# Greasy Loops Between Lysines and Glutamates: A Minibinder for a LURP-one-related Protein

The target is a LURP-one-related family protein from Suicoccus acidiformans, and its binding site poses a mixed chemical problem. Exposed loops offer greasy side chains, L72, L73, L92, L94 and F95. Lysines K89, K90, K91 and K100 crowd one side, while a helix carrying E169, E172 and E175 lines another. A binder has to cover the grease and also satisfy charges of both signs.

Every structure, contact and outcome below is computed; nothing here has been measured in a laboratory.

Target sequence: MLPFYRGRCIDMKLYMKERIVSLTDNFDIKDGRNKPVYRVKGKMFSIGRKFKIYDAQSNEELAQVSEKIVSLLPQMTVKVHGKTVTKIKKKLTLFKDRYKLTDIGWYIEGDIMDYRYSIYNEDKQRVAKIRKKLVSLSDSFVIDIEDKSIDPIYVVAVVLAIDMVRDKEREEIQEANS

The binder is a 65-residue minibinder, with two helices facing the site and a loop after them that runs beside L92. Each step tests substitutions on the best design so far, called the reference.

Starting binder: GSEEEEAQARRNLYAFTAEAKRDPSLRPAAAELLRRAGIEPDESPDVTLEQGREFIRLYREWKGQ

Computed backbone of the complex, before any changes:
């Protein structure tokens, strides 16, 4: 069960740069006025990549997403406020991209590769909608958080983890073709 | 090393499934080969090294080596 969020109650749109290929990456997640809301810092370790998410104003570490490769397929562990919230795996698919998210009761529908997907809770209510930014040709996408009861950091961390799984698949395909 | 073997198997697994995803004419055969290797397409969240290697072997053989 996720804690109830008492912060902003209005539709929240956050903008995140599209990650294509990176071993380490530092970037901001911004609101609609281009103001940093979260700061993401990435690092590569011998056992995989790890990203930490900070409050852009206070510099408090809010969340962590870490890669673990224990089977042939990668797994992303999402921690928020020091506690594991979910583990995310992409299923091996030929037709429709499908992801497994443990413990959080969320599922994903849509096209992750084209940044046209939504996150739903176990009551089939939409938690967030992810879309490419259509107003410009920038390398960013929008996270439209619709569930007002959830601290946005949970959605942001899950979206980053999904993006890391997507990027890992792309990296592996690129290396296979080298 | 066995870590390098796993990495190579993972790379090939992703490359071959991506090829089949991009070309619908390949999907029925690729799905059958995955199943023969013990991997249910679109449902399996885990793939063992042995399963991955078997799929890779079958896929290469099918594509005409």
């Amino acid at each position: 069960m996720l804690p109830f969020y008492r912060g902003r109650c209005i539709d929240m749109k956050l903008y995140m740069k599209e990650r294509i290929v990176s071993l380490t990456d530092n970037f901001d997640i911004k609101d609609g006025r281009n103001k940093p809301v979260y700061r993401v810092k990435g690092k590569m370790f011998s056992i995989g990549r790890k990203f930490k998410i900070y409050d852009a104003q206070s510099n408090e570490e809010l969340a962590q997403v870490s890669e673990k490769i224990v089977s042939l397929l990668p797994q992303m562990t999402v921690k928020v406020h020091g506690k594991t919230v979910t583990k995310i795996k992409k299923k091996l698919t030929l037709f429709k991209d499908r992801y497994k998210l443990t413990d959080i009761g969320w599922y994903i529908e849509g096209d992750i590769m084209d940044y046209r997907y939504s996150i739903y809770n176990e009551d089939k209510q939409r938690v967030a909608k992810i879309r490419k930014k259509l107003v410009s040709l920038s390398d960013s996408f929008v996270i439209d958080i619709e569930d007002k009861s959830i601290d946005p950091i949970y959605v942001v961390a899950v979206v980053l983890a999904i993006d890391m799984v997507r990027d890992k698949e792309r990296e592996e395909i690129q290396e296979a073709n080298s | 090393g066995s870590e390098e073997e796993e990495a190579q198997a993972r790379r090939n697994l992703y490359a071959f499934t991506a090829e089949a995803k991009r070309d619908p004419s390949l999907r029925p055969a690729a799905a059958e080969l995955l199943r023969r290797a013990g991997i249910e397409p679109d449902e399996s969240p885990d793939v063992t090294l042995e399963q991955g290697r078997e799929f890779i072997r079958l896929y290469r053989e099918w594509k005409g080596q």

## The binder loop beside L92 and K100

Can a greasy side chain replace the acid at D42 in this loop? The substitution is D42->M.

Prediction: D42->M is predicted to be deleterious, so the reference stays. In the reference, D42's side chain hydrogen-bonds to the backbone of the target's L94 and F95, and its own backbone pairs with L92. With M42 the model finds no dependable placement. Methionine's side chain cannot replace those polar bonds, a likely reason for the loss.

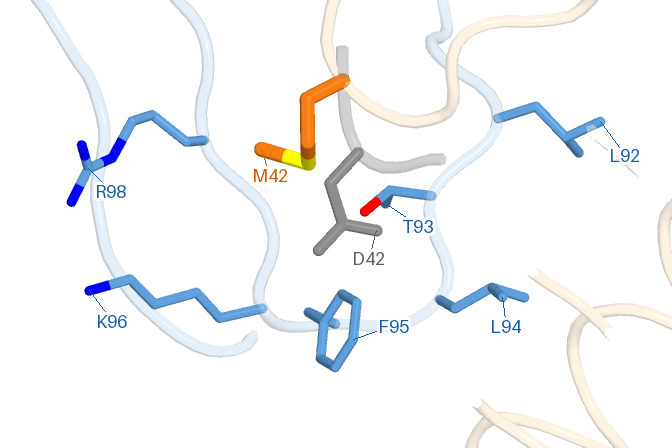
The binder's D42->M, with the old side chain in gray, the new one in orange and target residues including L92, L94 and F95 in blue. These views use one predicted model apiece and draw its polar contacts as dashes; the description keeps to bonds found in a majority of the models.

Two residues along, S44 pairs backbone to backbone with the target's L92. What happens with a large aromatic here, S44->Y?

Prediction: this substitution, too, is predicted to be deleterious, and it is dropped. Y44 only grazes the target's K91 and K100, and the backbone pairing with L92 disappears. D42 also loses its bond to the backbone of L94. The ring's bulk may disturb the loop.

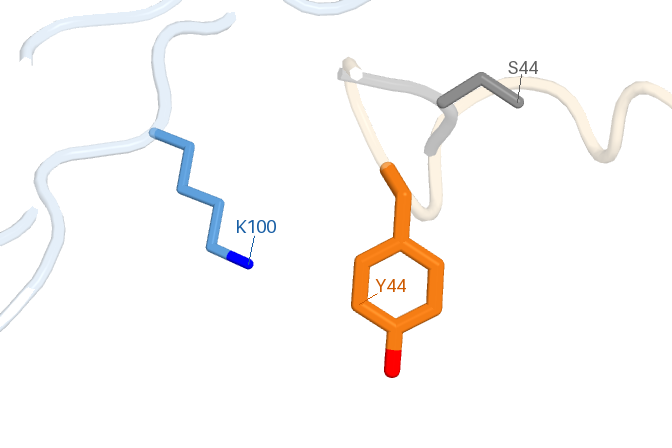
The binder's S44->Y beside the target's K100.

Next door, P45 rests on the target's K100. Does a tyrosine do more there? The step is E3->L/P45->Y, with E3 near the start of helix 1.

Prediction: the pair is predicted to be beneficial, and both substitutions join the reference. Y45 now lies against K89, K90, K91 and K100, whereas residue 3 has no steady contact before or after. A broad aromatic ring suits long lysine side chains, which probably helps, though the pair alone cannot assign the credit.

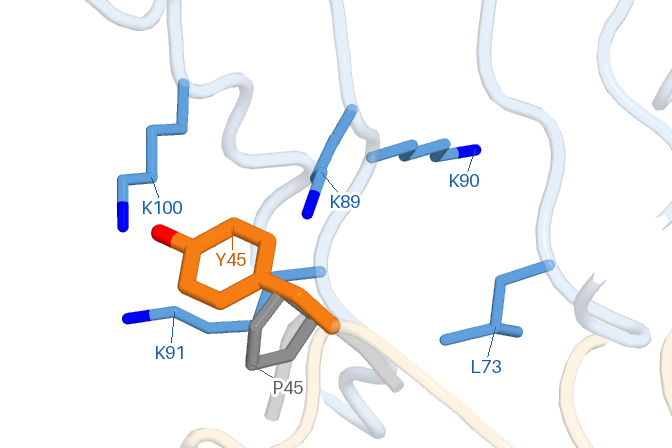
The binder's P45->Y among the target's K89, K90, K91 and K100.

## The two helices around L92 and L94

How much does the greasy contact at I39, in the loop after helix 2, matter? The step is A7->R/I39->A, with A7 on helix 1 lightly touching the target's E172.

Prediction: together these are predicted to be strongly deleterious, and the reference is unchanged. I39 covers the target's L92, and alanine is too small to cover as much. That may contribute, but the model offers no trustworthy placement for either new residue, and the two effects cannot be separated.

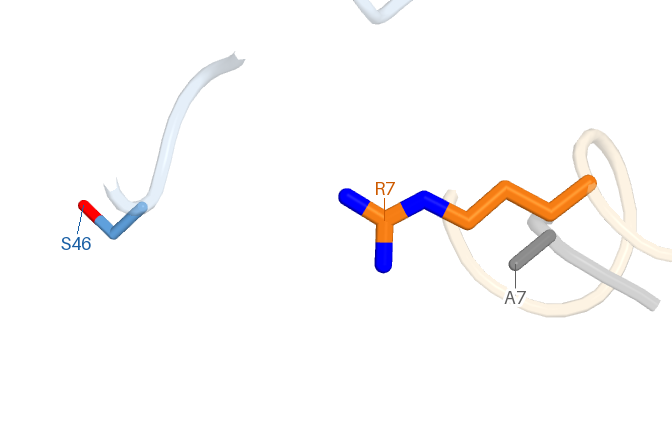
The binder's A7->R on helix 1, shown with the target's S46.

T17, on helix 1, sits against the target's L94, with K90 nearby. Would an acid there find a partner? The step is A7->V/T17->E.

Prediction: the answer is a deleterious one as predicted, and neither substitution is kept. E17 does form a salt bridge with K90, but it also sits near the target's D97, and that repulsion may offset the gain. V7 touches E172 as lightly as A7 did.

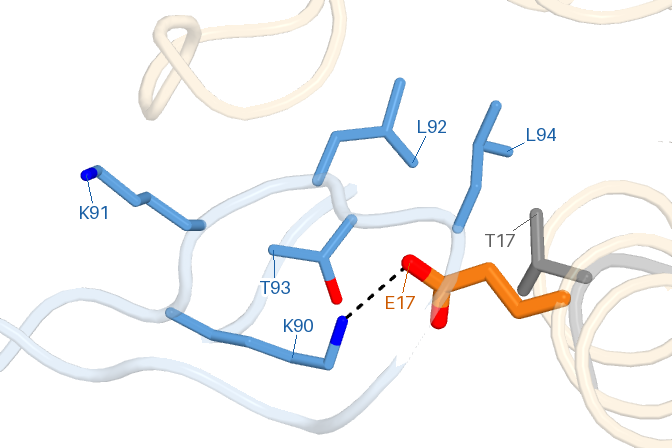
The binder's T17->E near the target's K90, L92 and L94.

On helix 2, R27 hydrogen-bonds to the backbone of the target's L94 and rests on F95, while L34 covers L92 and L94. Can both become bulky and less charged, as R27->I/L34->Y?

Prediction: the combination is predicted to be deleterious and goes no further. I27 touches L94 and F95 but gives up the hydrogen bond, a plausible cost. Y34 keeps both leucine contacts, so the contacts show no fault there.

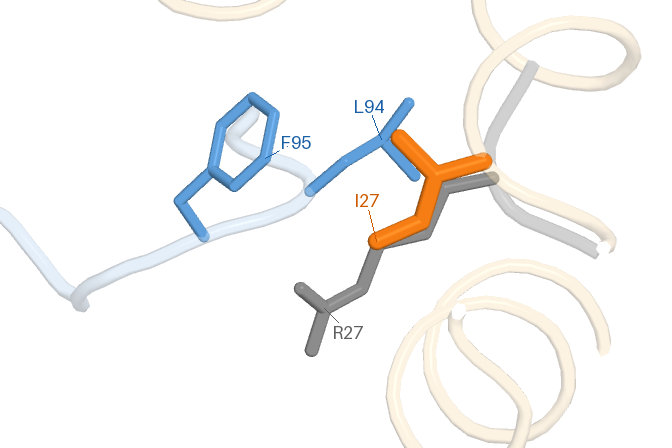
The binder's R27->I against the target's L94 and F95.

## From S71 and Q75 across to I173

Back in the loop, D46 hydrogen-bonds to the target's Q75. Is the acid needed, or will a small polar residue do? The substitution is D46->S.

Prediction: D46->S is predicted to be beneficial, and S46 enters the reference. This is surprising from the contacts alone: the bond to Q75 goes, and S46 merely brushes S71 and L73. The contacts do not explain the gain.

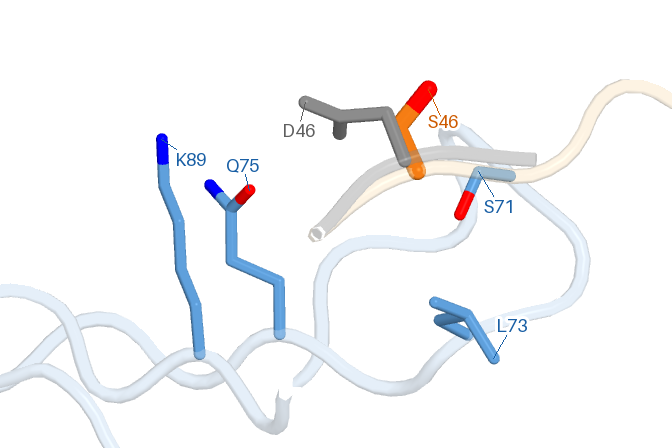
The binder's D46->S near the target's S71, L73, Q75 and K89.

L34 returns by itself. Can a slightly shorter greasy residue do its job, as L34->V?

Prediction: no; the substitution is predicted to be strongly deleterious, and L34 stays. Leucine reaches both L92 and L94 on the target, while the modelled valine has no reliable placement. Valine's smaller side chain probably fills this spot less well.

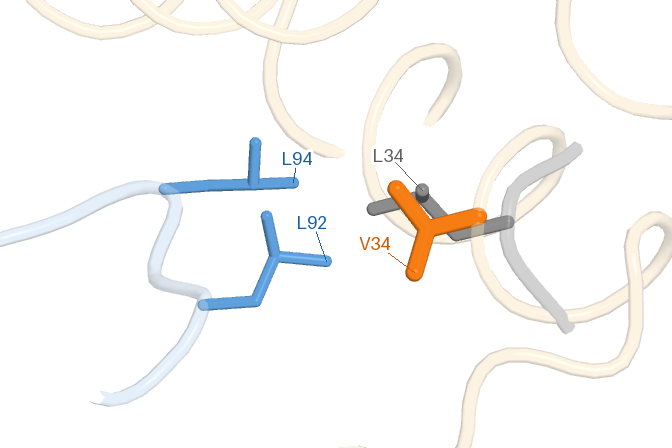
The binder's L34->V, laid onto the earlier design's pose, near the target's L92 and L94.

A18, on helix 1, touches the target's I173. What if that side chain is removed altogether, with A18->G?

Prediction: A18->G is predicted to be beneficial and is carried forward. Yet G18 makes no steady contact, and Y14 loses its hydrogen bond to the backbone of L72. Nothing in the contacts accounts for the improvement.

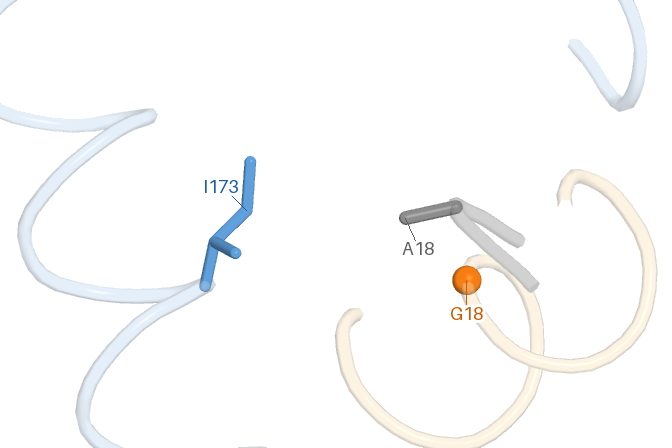
The binder's A18->G facing the target's I173.

A30, on helix 2, sits on the target's L94. Is there room for a ring, and can I39 turn polar? The step is A30->Y/I39->T.

Prediction: both together are predicted to be strongly deleterious, and the reference holds. No firm placement emerges for either residue. Threonine is less greasy than isoleucine, a poorer match for L92, but the share owed to Y30 is unknown.

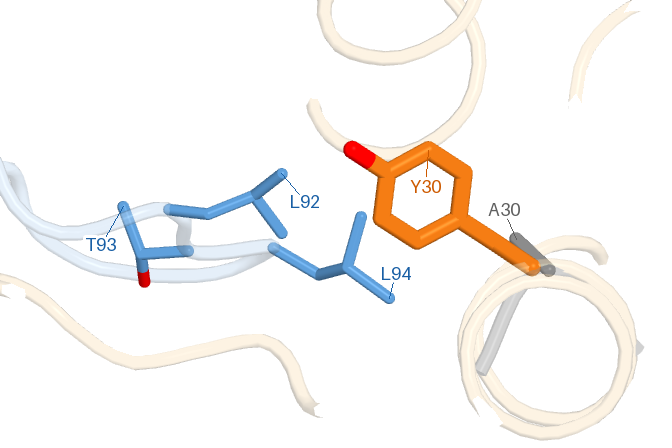
The binder's A30->Y, laid onto the earlier design's pose, near the target's L92, T93 and L94.

Y14, on helix 1, rests on the target's P74, E169 and E172 and hydrogen-bonds to E169. Could a plain greasy residue serve, with alanine restored nearby? The step is Y14->L/G18->A.

Prediction: this pair is predicted to be beneficial, and both are adopted, which undoes the earlier glycine. L14 swaps the hydrogen bond for contact with I173 while still touching E169. Greasy leucine suits isoleucine, a possible reason, but A18 has no steady contact and the credit stays shared.

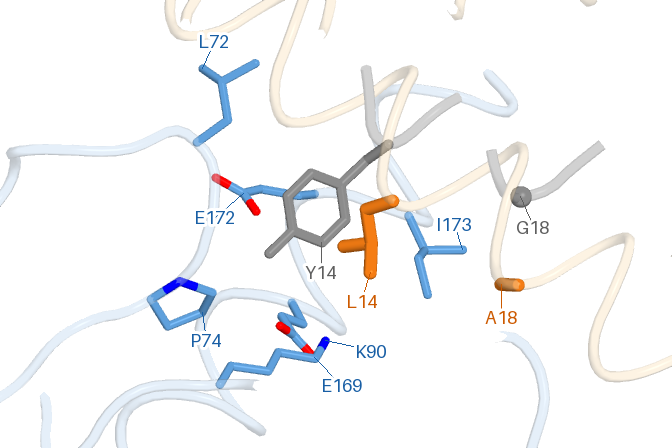
The binder's Y14->L/G18->A near the target's P74, E169, E172 and I173.

## Charges, rings and the lysine edge

Helix 1 also carries two positive charges: R10 bridges to the target's E172, and K21 to D97. Can one be dropped and the other reshaped, as R10->L/K21->R?

Prediction: the pair is predicted to be strongly deleterious, so R10 and K21 remain. Leucine cannot keep the salt bridge to E172, which may matter, whereas arginine preserves K21's charge. With neither new residue placed reliably, the blame cannot be divided.

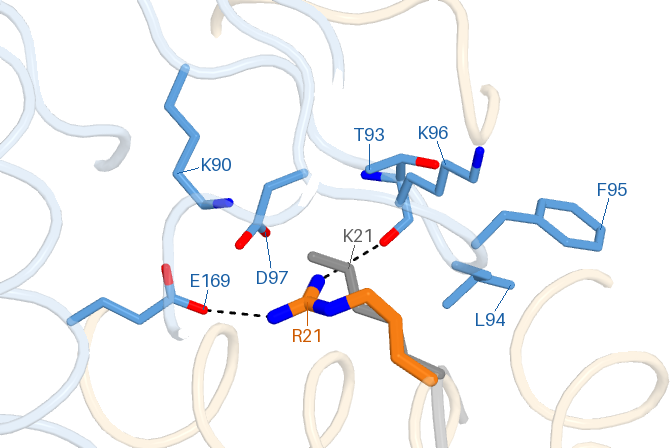
The binder's K21->R near the target's K90, L94, F95 and D97.

Does Y45 still matter once its surroundings have changed? Y45->P puts the original proline back.

Prediction: reverting is predicted to be strongly deleterious, and Y45 stays. The tyrosine spans K89, K90, K91 and K100; proline, much smaller and without a ring, probably cannot cover them. Its modelled placement is not dependable.

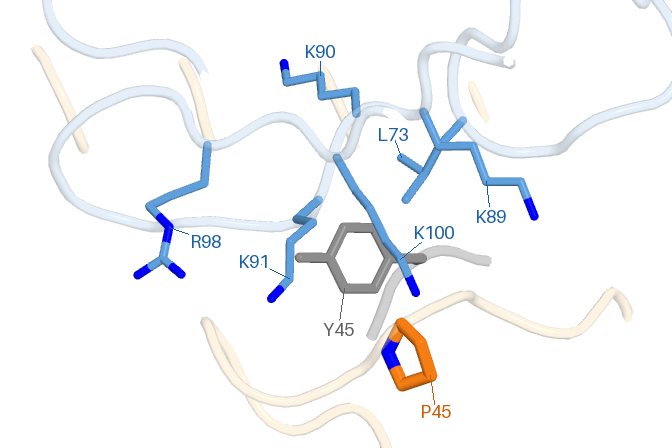
The binder's Y45->P near the target's K89, K90, K91 and K100.

Could more contact at two positions help? L14->F/S46->E puts a ring on helix 1 and an acid in the loop.

Prediction: the two are predicted to be deleterious together, and neither is kept. F14 touches L73, P74, E169, E172 and I173, and E46 bridges to K89 and bonds to Q75. The contacts look richer, so they do not explain the loss.

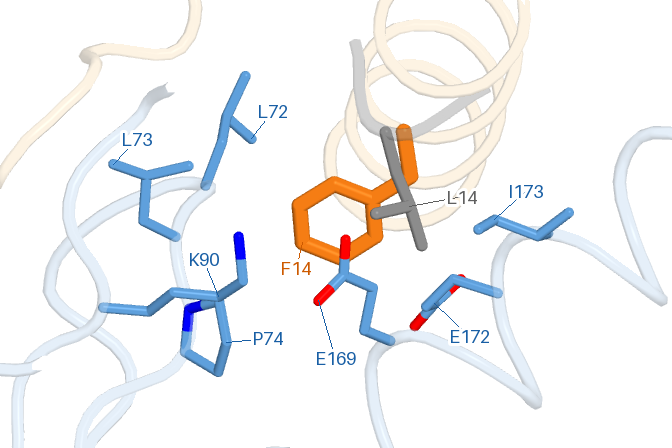
The binder's L14->F near the target's L73, P74, E169, E172 and I173.

Might a large ring at position 17 cover the target's L94 better than threonine? The substitution is T17->Y.

Prediction: T17->Y is predicted to be strongly deleterious, and T17 remains. Tyrosine is far larger, and probably too large for this spot; the model cannot settle where it goes.

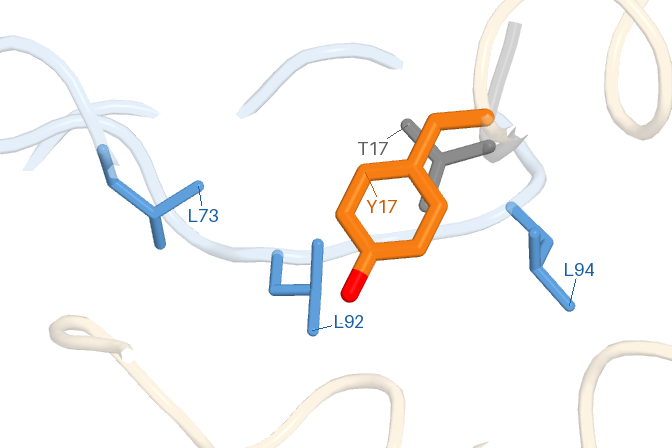
The binder's T17->Y near the target's L73, L92 and L94.

If lysines surround position 45, would an acid serve better than a ring? The step is Y45->E/V47->I, with V47 resting on the target's L72 and L73.

Prediction: the pair is predicted to be strongly deleterious, and the reference stands. E45 keeps contact with K89 and K91 but loses K90 and K100, perhaps because it is smaller than tyrosine. I47 keeps its backbone bonds, yet S44 loses its pairing with L92.

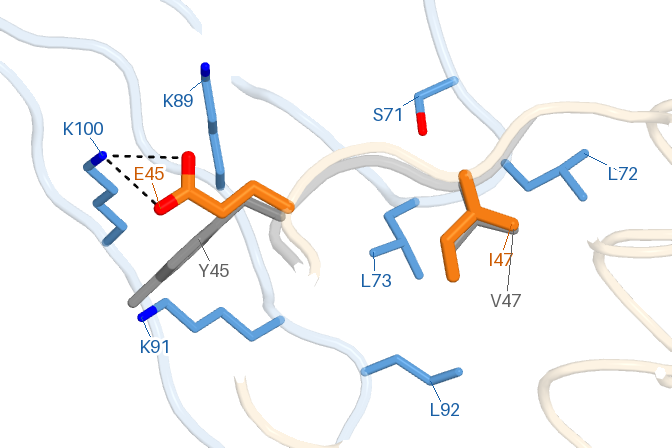
The binder's Y45->E/V47->I near the target's L72, L73, K89, K91 and K100.

The best design is therefore the reference left by Y14->L/G18->A. It differs from the start by E3->L, Y14->L, P45->Y and D46->S, and is predicted to be far better than it.

Final binder: GSLEEEAQARRNLLAFTAEAKRDPSLRPAAAELLRRAGIEPDESYSVTLEQGREFIRLYREWKGQ

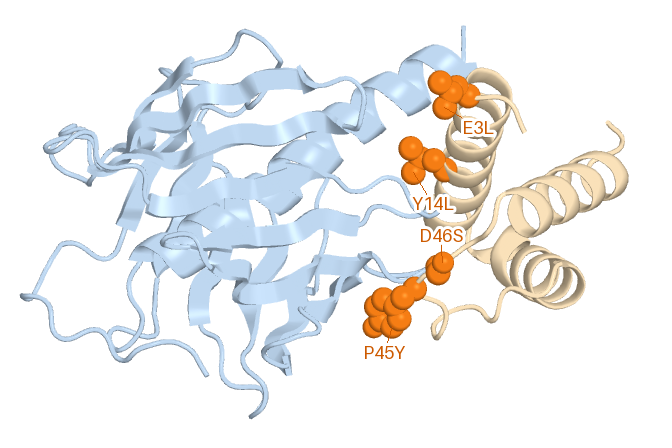
The whole final complex, with the target in pale blue, the binder in pale orange and the side chains that differ from the start as orange spheres.

## What this target wants from a binder

The predictions favor a loop that pairs closely with the target's L92. Position 42 wants its acid, and 44 a small residue. Position 45 wants a broad aromatic over the lysines: proline fails alone, glutamate alongside V47->I. At 46, serine beats aspartate, and glutamate fares poorly, though only alongside L14->F.

Around L92 and L94, the predictions favor leucine at 34 and small threonine at 17. Isoleucine at 39 looks worth keeping, but alanine and threonine were tried there only in pairs. Arginine at 27, and the charges of R10 and K21 facing E172 and D97, also look worth keeping, again on paired evidence.

Near I173, leucine at 14 is favored with alanine at 18, while glycine at 18 helped when tyrosine was at 14; that preference depends on context. Above all, avoid oversized side chains in tight spots, and don't assume that more contacts mean a better predicted binder.